Nanobody substitutions against a bacterial PqqD family protein

The target is a PqqD family protein from Bacteria.

Target sequence: MTGTLSLRSTVVAGEGQVSSDIGGEVAILDLKAGTYYGLEGIGARVWELIQQPRRVCEIRDALLEEYEVEPGRCERDLLALFRRMSDEGLVEIRN

Starting nanobody, numbered sequentially along the chain: QVQLVESGGGLVQPGRSLRLSCAASGYTVSDYEMAWYRQAPGKQRELVASIDTSSFRKYADSVKGRFTISRDNGKNTVYLQMNSLKPEDTAVYYCNVVELSYWGQGTQVTVSS

Structure prediction before any mutation:
């Protein structure tokens, strides 16, 4: 997946996991591998937004409206997060 | 020069808690994926928890819901909070800078009644 993720990509949570939101923290269990993941803060919000397919730039814009973050850092962190989630098989990326 | 120093291990009873610390020098912990591994006698070293540069956390199934990895950038330190400890958690715990394959010396955790 390296090199194909961009602001124009569409991302959606993959199938085969369950998640729950507990006080702004999200726990994700991959049902096949049994692996457990945790997200908090902006990452937890991102997980909520990708329960339906969304373009990365749309997610960035929503985060900039909701949080006081520097736009360039927001973009870099968002792309890094999606790359990690893709590497773990938690998301689908559509270009 | 990179240096990692683990601390906070000890002998505790089952059901108790410990907090391990990994103090880093020579690099900034927020720039790298940081991980805790453990190795029990006669067993292979296994991943316990990791935290990446975007604070995405991953945990082994055997510790889910009981252990939490965190990072304090002001102290350049990574922590492992270990709650509800069980005898099977007994091991030497190692801090690791994943991308650089740097390891600390380890800290012993022993859970025994």
């Amino acid at each position: 997946m390296t090199g194909t993720l961009s602001l124009r990509s569409t991302v959606v949570a993959g199938e085969g996991q369950v998640s729950s939101d507990i006080g702004g923290e999200v726990a994700i269990l991959d049902l096949k591998a049994g692996t457990y993941y945790g997200l908090e803060g902006i990452g937890a919000r991102v997980w909520e937004l990708i329960q339906q397919p969304r373009r990365v730039c749309e997610i960035r814009d929503a985060l900039l409206e909701e949080y006081e973050v520097e736009p360039g850092r927001c973009e870099r962190d968002l792309l890094a997060l999606f790359r990690r989630m893709s590497d773990e098989g938690l998301v689908e990326i559509r270009n | 020069q990179v240096q990692l120093v683990e601390s906070g291990g000890g002998l505790v009873q089952p059901g108790r808690s410990l907090r391990l610390s990994c103090a880093a020098s020579g690099y900034t912990v927020s720039d790298y994926e940081m991980a805790w591994y453990r190795q029990a006698p006669g067993k292979q070293r296994e991943l316990v928890a990791s935290i990446d540069t975007s604070s995405f956390r991953k945990y082994a199934d055997s510790v889910k819901g009981r252990f939490t990895i965190s990072r304090d950038n002001g102290k350049n330190t990574v922590y492992l909070q270990m709650n509800s400890l069980k005898p099977e958690d007994t091991a030497v715990y190692y801090c690791n800078v994943v991308e650089l394959s740097y390891w600390g010396q380890g800290t012993q955790v022993t859970v025994s009644s």

Every structure and binding outcome here comes from prediction, and nothing has been measured.

Step 1 makes F56S in CDR2 of the binder and gives a predicted loss. Serine replaces a large aromatic ring with a small polar group. Neither design has a reliable placement on the target, so no particular contact explains the result. The starting design remains the current lead.

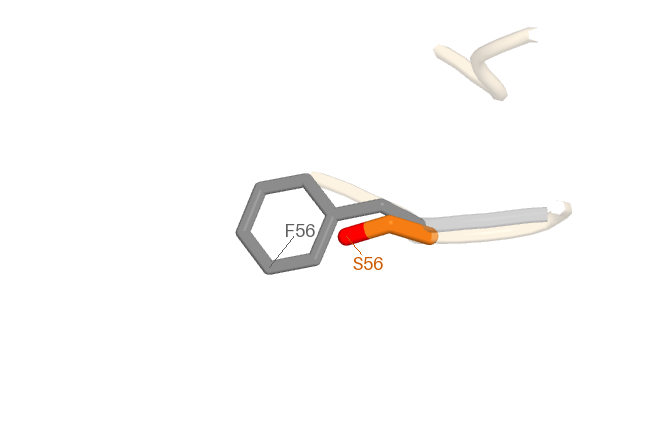
Close-up of F56S with the old binder laid onto the new pose, showing the old side chain in gray and the new in orange, with no target residue (blue in the close-ups) near enough to draw. The close-ups each come from a single predicted structure, whose polar contacts are dashed; the discussion ignores those that don't recur across predictions.

Step 2 tries Y59V, also in CDR2, and the variant is a poorer predicted binder. Valine is hydrophobic but lacks the reach, ring and hydroxyl of tyrosine. With both binding modes uncertain, it is unclear which of these matters.

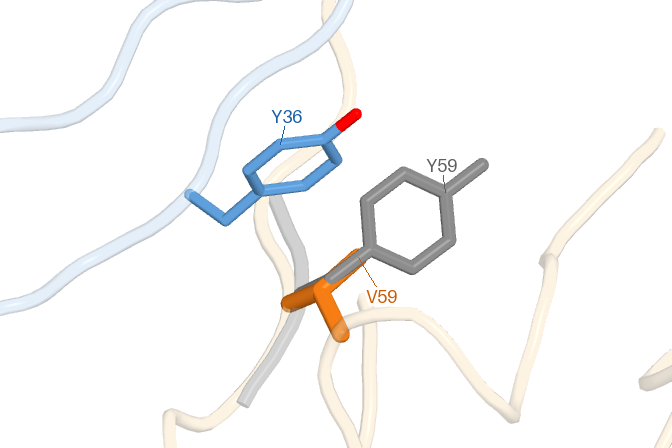
The binder's Y59V substitution, with target Y36.

Step 3 tests Y59K, another predicted loss. Again neither complex is defined well enough to read contacts. Both a short branched side chain and a long charged one fall behind tyrosine, which suggests a preference for its ring.

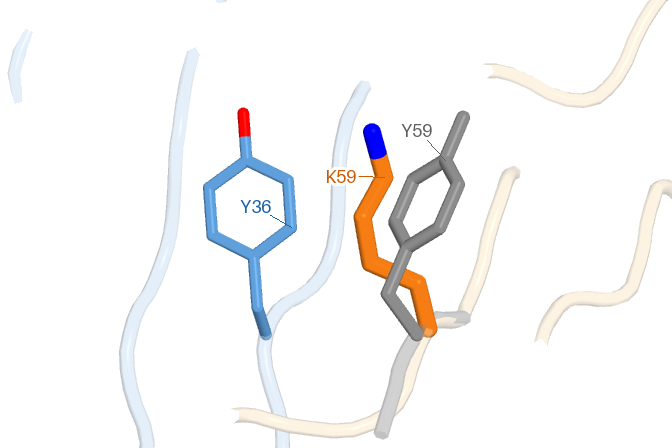
The binder's Y59K substitution, with target Y36.

Step 4 combines E33R/R57Y and leaves predicted binding about level. The pair reverses a charge in CDR1 and trades a positive charge for an aromatic ring in CDR2. The binder still has no convincing position, and the two effects could be small or could cancel. Neither is kept.

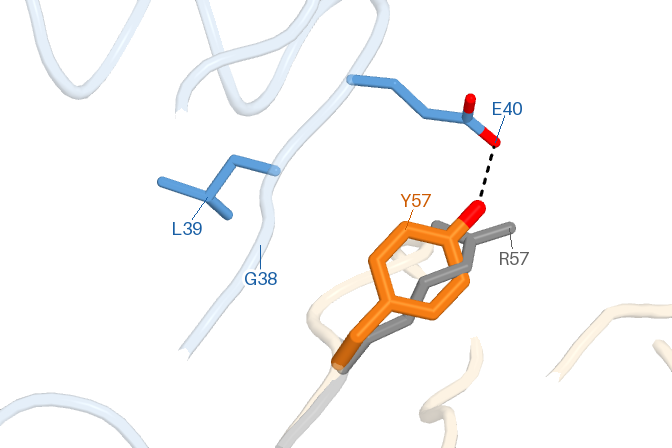
R57Y on the binder, with target G38, L39 and E40.

Step 5, D52N/K58R, yields a poorer predicted binder. Both CDR2 substitutions are conservative: one neutralizes an acid, and the other keeps a positive charge on a broader group. There are no dependable contacts to explain the loss or assign it to either one.

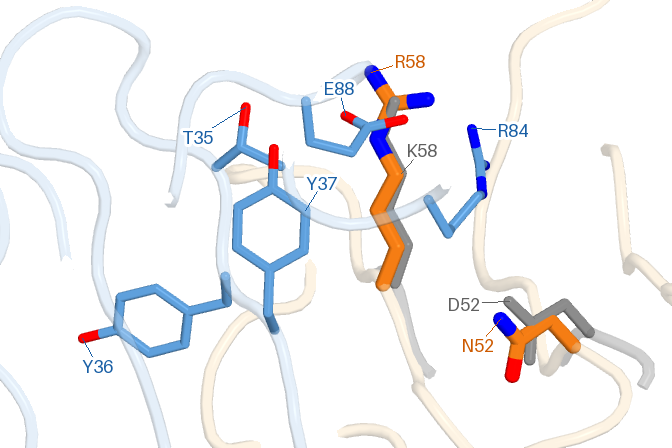
D52N/K58R on the binder, with target T35, Y36, Y37, R84 and E88.

Step 6 introduces F56P/R57G, and the result is a predicted loss. Two large CDR2 side chains disappear, while proline restricts the backbone and glycine loosens it. Either could disturb the local shape, but the docking remains too uncertain to tell.

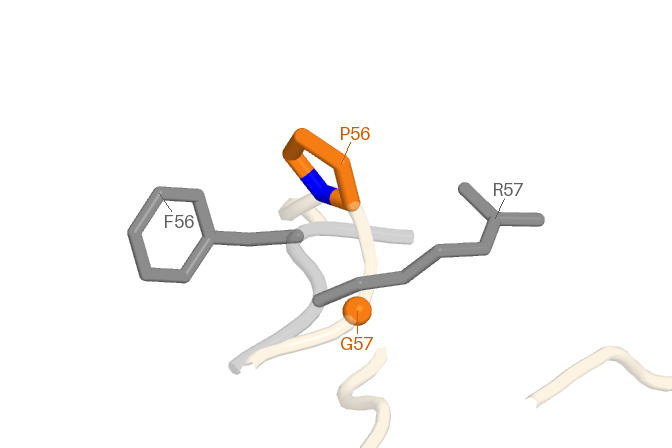
F56P/R57G with the old binder laid onto the new pose and no target residue close enough to draw.

Step 7 makes R57M alone and brings a predicted gain. The binder now takes a well-defined position. Its M57 forms a backbone-to-backbone hydrogen bond with target G38 and rests against G38, L39 and E40, where a target strand runs into a loop. Arginine has the same backbone groups, so the advantage probably lies in a flexible, uncharged side chain that fits this surface and lets the backbones meet. R57M is carried forward in the current lead.

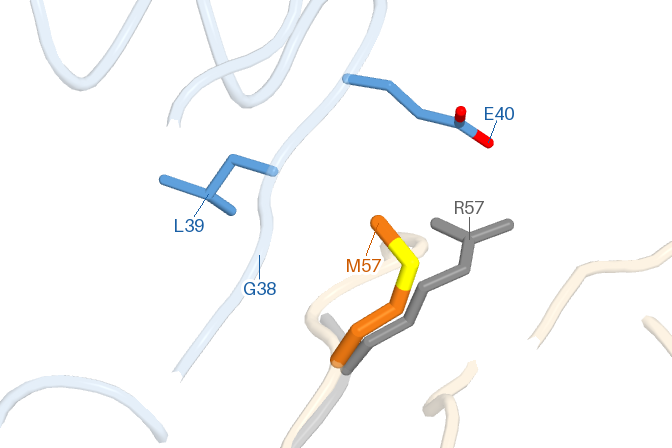
R57M on the binder, with target G38, L39 and E40.

Step 8 tries Y59R and produces a large predicted loss. In the current lead, binder Y59 lies against target Y36, and their backbones share a hydrogen bond. With arginine, the defined binding mode is gone. The backbone bonds at binder positions 57 and 59 suggest pairing along the target strand, which contact between the two tyrosines may steady.

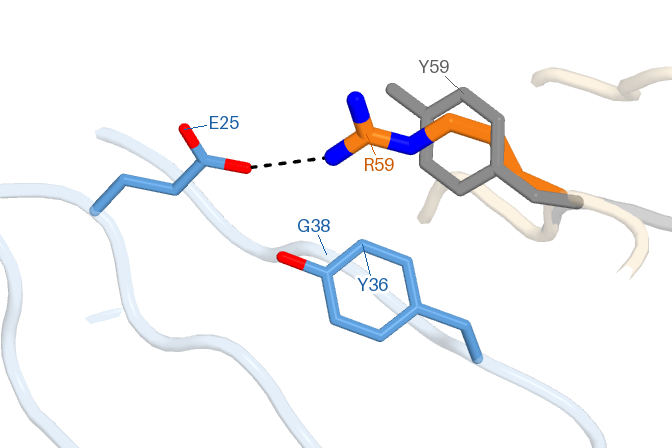
Y59R on the binder, with target E25, Y36 and G38.

Step 9 pairs F56S/Y59R, making a much poorer predicted binder. Before the change, binder F56 sits among target Y37, L39, L81, R84, M85, E88 and L90, a largely hydrophobic site between strand and helix. The variant gives up this ring and the tyrosine facing target Y36, and cannot be placed reliably. Y59R alone already causes a large loss, so the share due to F56S is unknown.

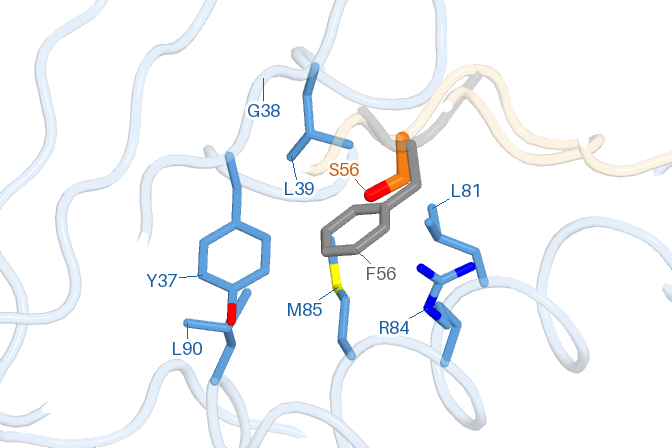
F56S with the variant laid onto the earlier design's pose, showing target Y37, G38, L39, L81, R84, M85 and L90.

Step 10 changes CDR1 with T28S/E33Q, and this is a better predicted binder. Position 28 has no persistent target contact before or after. At position 33, a salt bridge to target R84 becomes a hydrogen bond from the neutral amide. Nearby, the binder gains two links to target R73: a backbone hydrogen bond from S30 and a salt bridge from D31. CDR1 may be settling better against the helix, though neither substitution can be credited alone. Both join R57M in the current lead.

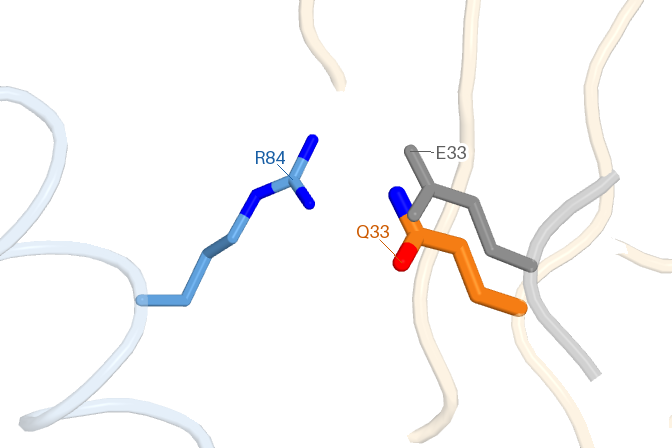
E33Q on the binder, with target R84.

Step 11 tests M57T/K58H, and the predicted loss is large. In the current lead, M57 lies along target G38 to E40, while K58 contacts target T35 and Y37 and forms a salt bridge with E88. The variant has no settled position. Threonine is shorter than methionine and branched, and histidine lacks the reach and dependable charge of lysine, so either could undermine this stretch.

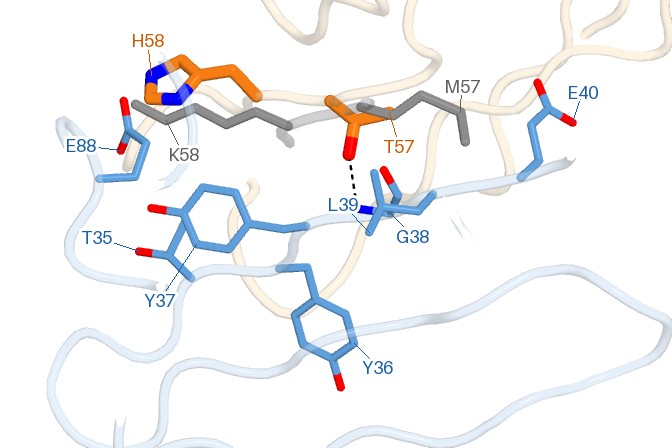
M57T/K58H on the binder, with target T35 through E40 and E88.

Step 12, S55H/F56K, gives a far poorer predicted binder. Binder S55 had rested against target E40 and F56 had filled the hydrophobic site, but the new complex is unresolved. Burying a lysine charge among target L39, L81, M85 and L90 is likely to be costly, although the bulkier histidine may also contribute.

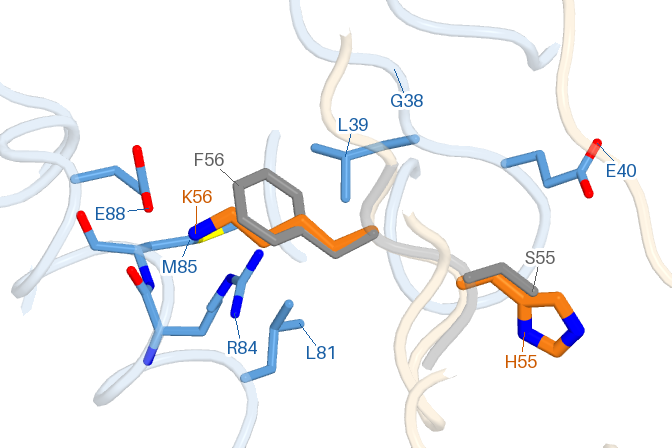
S55H/F56K with the variant laid onto the earlier design's pose, showing target G38, L39, E40, L81, R84, M85 and E88.

Step 13 makes S54G in CDR2, with a predicted loss. Binder S54 hydrogen bonds to the backbone of target D77 and leans on L81. Glycine keeps neither contact and only grazes target G43 and R84. Removing the side chain probably leaves space unfilled beside the helix and may loosen the loop.

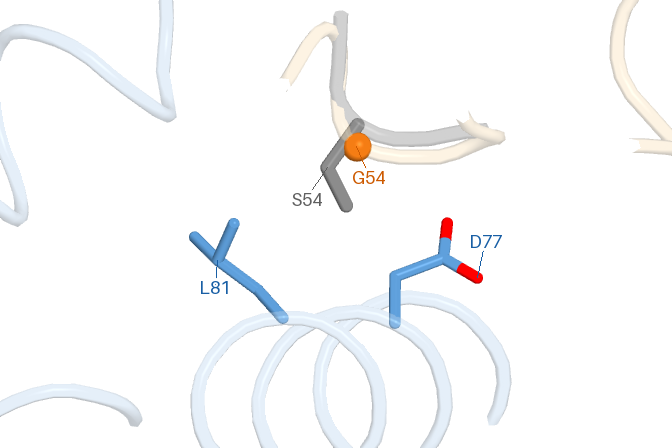
S54G on the binder, with target D77 and L81.

Step 14 introduces D52E/S55D, and a large predicted loss follows. In the current lead, D52 only brushes target L81 and R84, and S55 sits against target E40. The variant no longer docks in a clear way. An aspartate next to E40 could be repelled, and the longer acid at 52 could crowd the interface, but the pair does not separate these explanations.

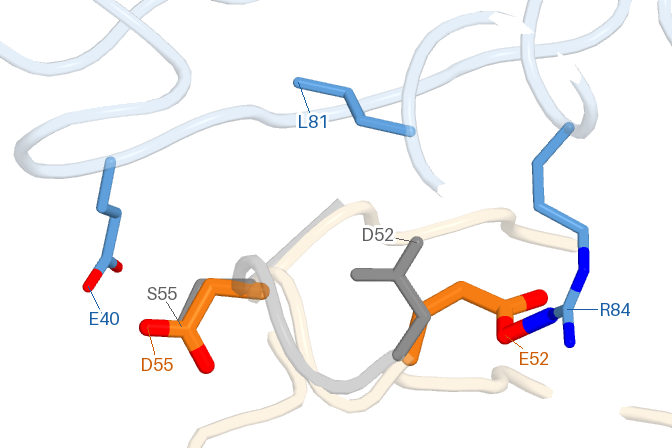
D52E/S55D on the binder, with target E40, L81 and R84.

Step 15 repeats Y59K, this time on the current lead, and makes a much poorer predicted binder. The tyrosine's side-chain contact and backbone bond with target Y36 give way to an uncertain placement. Valine, arginine and lysine have each done worse here, consistent with a need for the aromatic ring rather than just a penalty on positive charge.

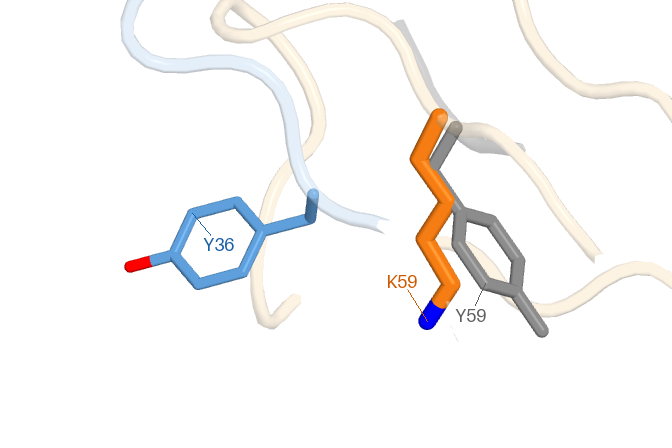
Y59K on the binder, with target Y36.

Step 16 tries Q33Y, and predicted binding is essentially unchanged. Tyrosine lies against target R84 in place of glutamine's hydrogen bond, and binder framework residue K64 loses a hydrogen bond to the backbone of target G34. A ring can sit favorably along arginine, which may offset the lost bonds. The current lead keeps Q33.

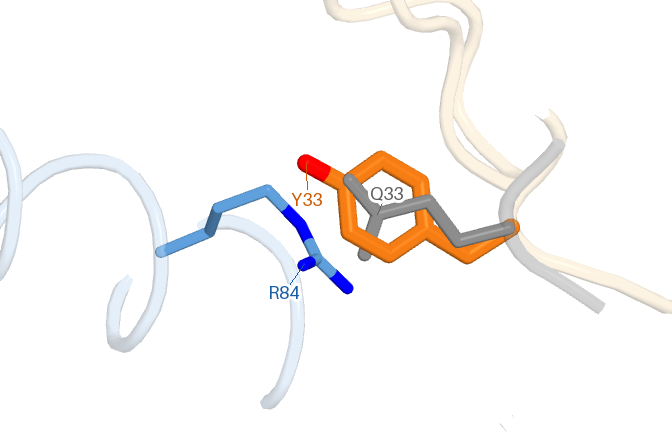
Q33Y on the binder, with target R84.

Step 17 makes S54L and gives a large predicted gain. Serine's hydrogen bond to the target D77 backbone is lost, but leucine nestles among target I42, D77, L78 and L81, and its backbone bonds to that of G43. Elsewhere, binder S55 gains a backbone-to-backbone hydrogen bond with target E40, and E99 in CDR3 gains a salt bridge to target R84, while F56 loses contact with target E88. The order of glycine, serine and leucine suggests that filling this hydrophobic space between helices matters more than serine's polar bond. S54L is kept.

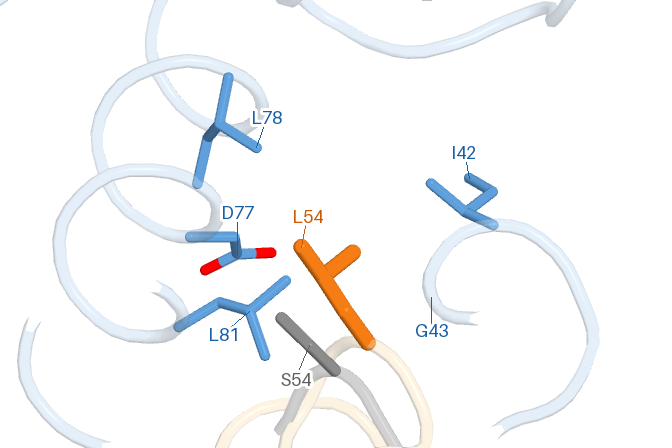
S54L on the binder, with target I42, G43, D77, L78 and L81.

The best design overall carries T28S/E33Q/S54L/R57M. It is a far better predicted binder than the starting nanobody, and its interface is modelled with confidence.

Final sequence: QVQLVESGGGLVQPGRSLRLSCAASGYSVSDYQMAWYRQAPGKQRELVASIDTLSFMKYADSVKGRFTISRDNGKNTVYLQMNSLKPEDTAVYYCNVVELSYWGQGTQVTVSS

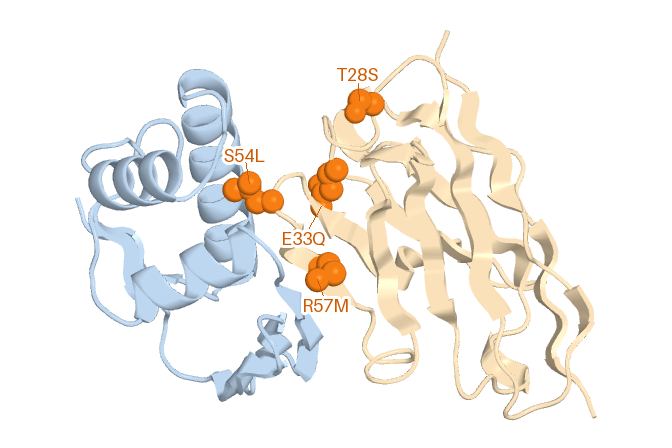
The whole final complex, with the target in pale blue, the binder in pale orange and the side chains that differ from the start as orange spheres.

Against this target, the predictions favor a binder whose CDR2 runs along the target strand and on to the start of the next helix. Binder Y59, M57, S55 and L54 make backbone hydrogen bonds with target Y36, G38, E40 and G43, respectively. The favored side chains are mostly hydrophobic: leucine at 54 to reach target I42, L78 and L81, phenylalanine at 56 to fill the site between strand and helix, methionine over arginine at 57, and tyrosine at 59 against target Y36.

Polar contacts surround this core in the model. Binder K58 pairs with target E88, S30 and D31 engage target R73, and T53 hydrogen bonds to target D77. Target R84 is met by the binder's acids D52 and E99 and by Q33, where tyrosine does about as well.

The predictions disfavor glycine at binder position 54, serine at 56, and valine or a positive charge at 59. Proline or lysine at 56, histidine or aspartate at 55, glycine or threonine at 57, and replacements of D52 or K58 also appear in poorer predicted binders, but only in pairs, so the case against each is less certain.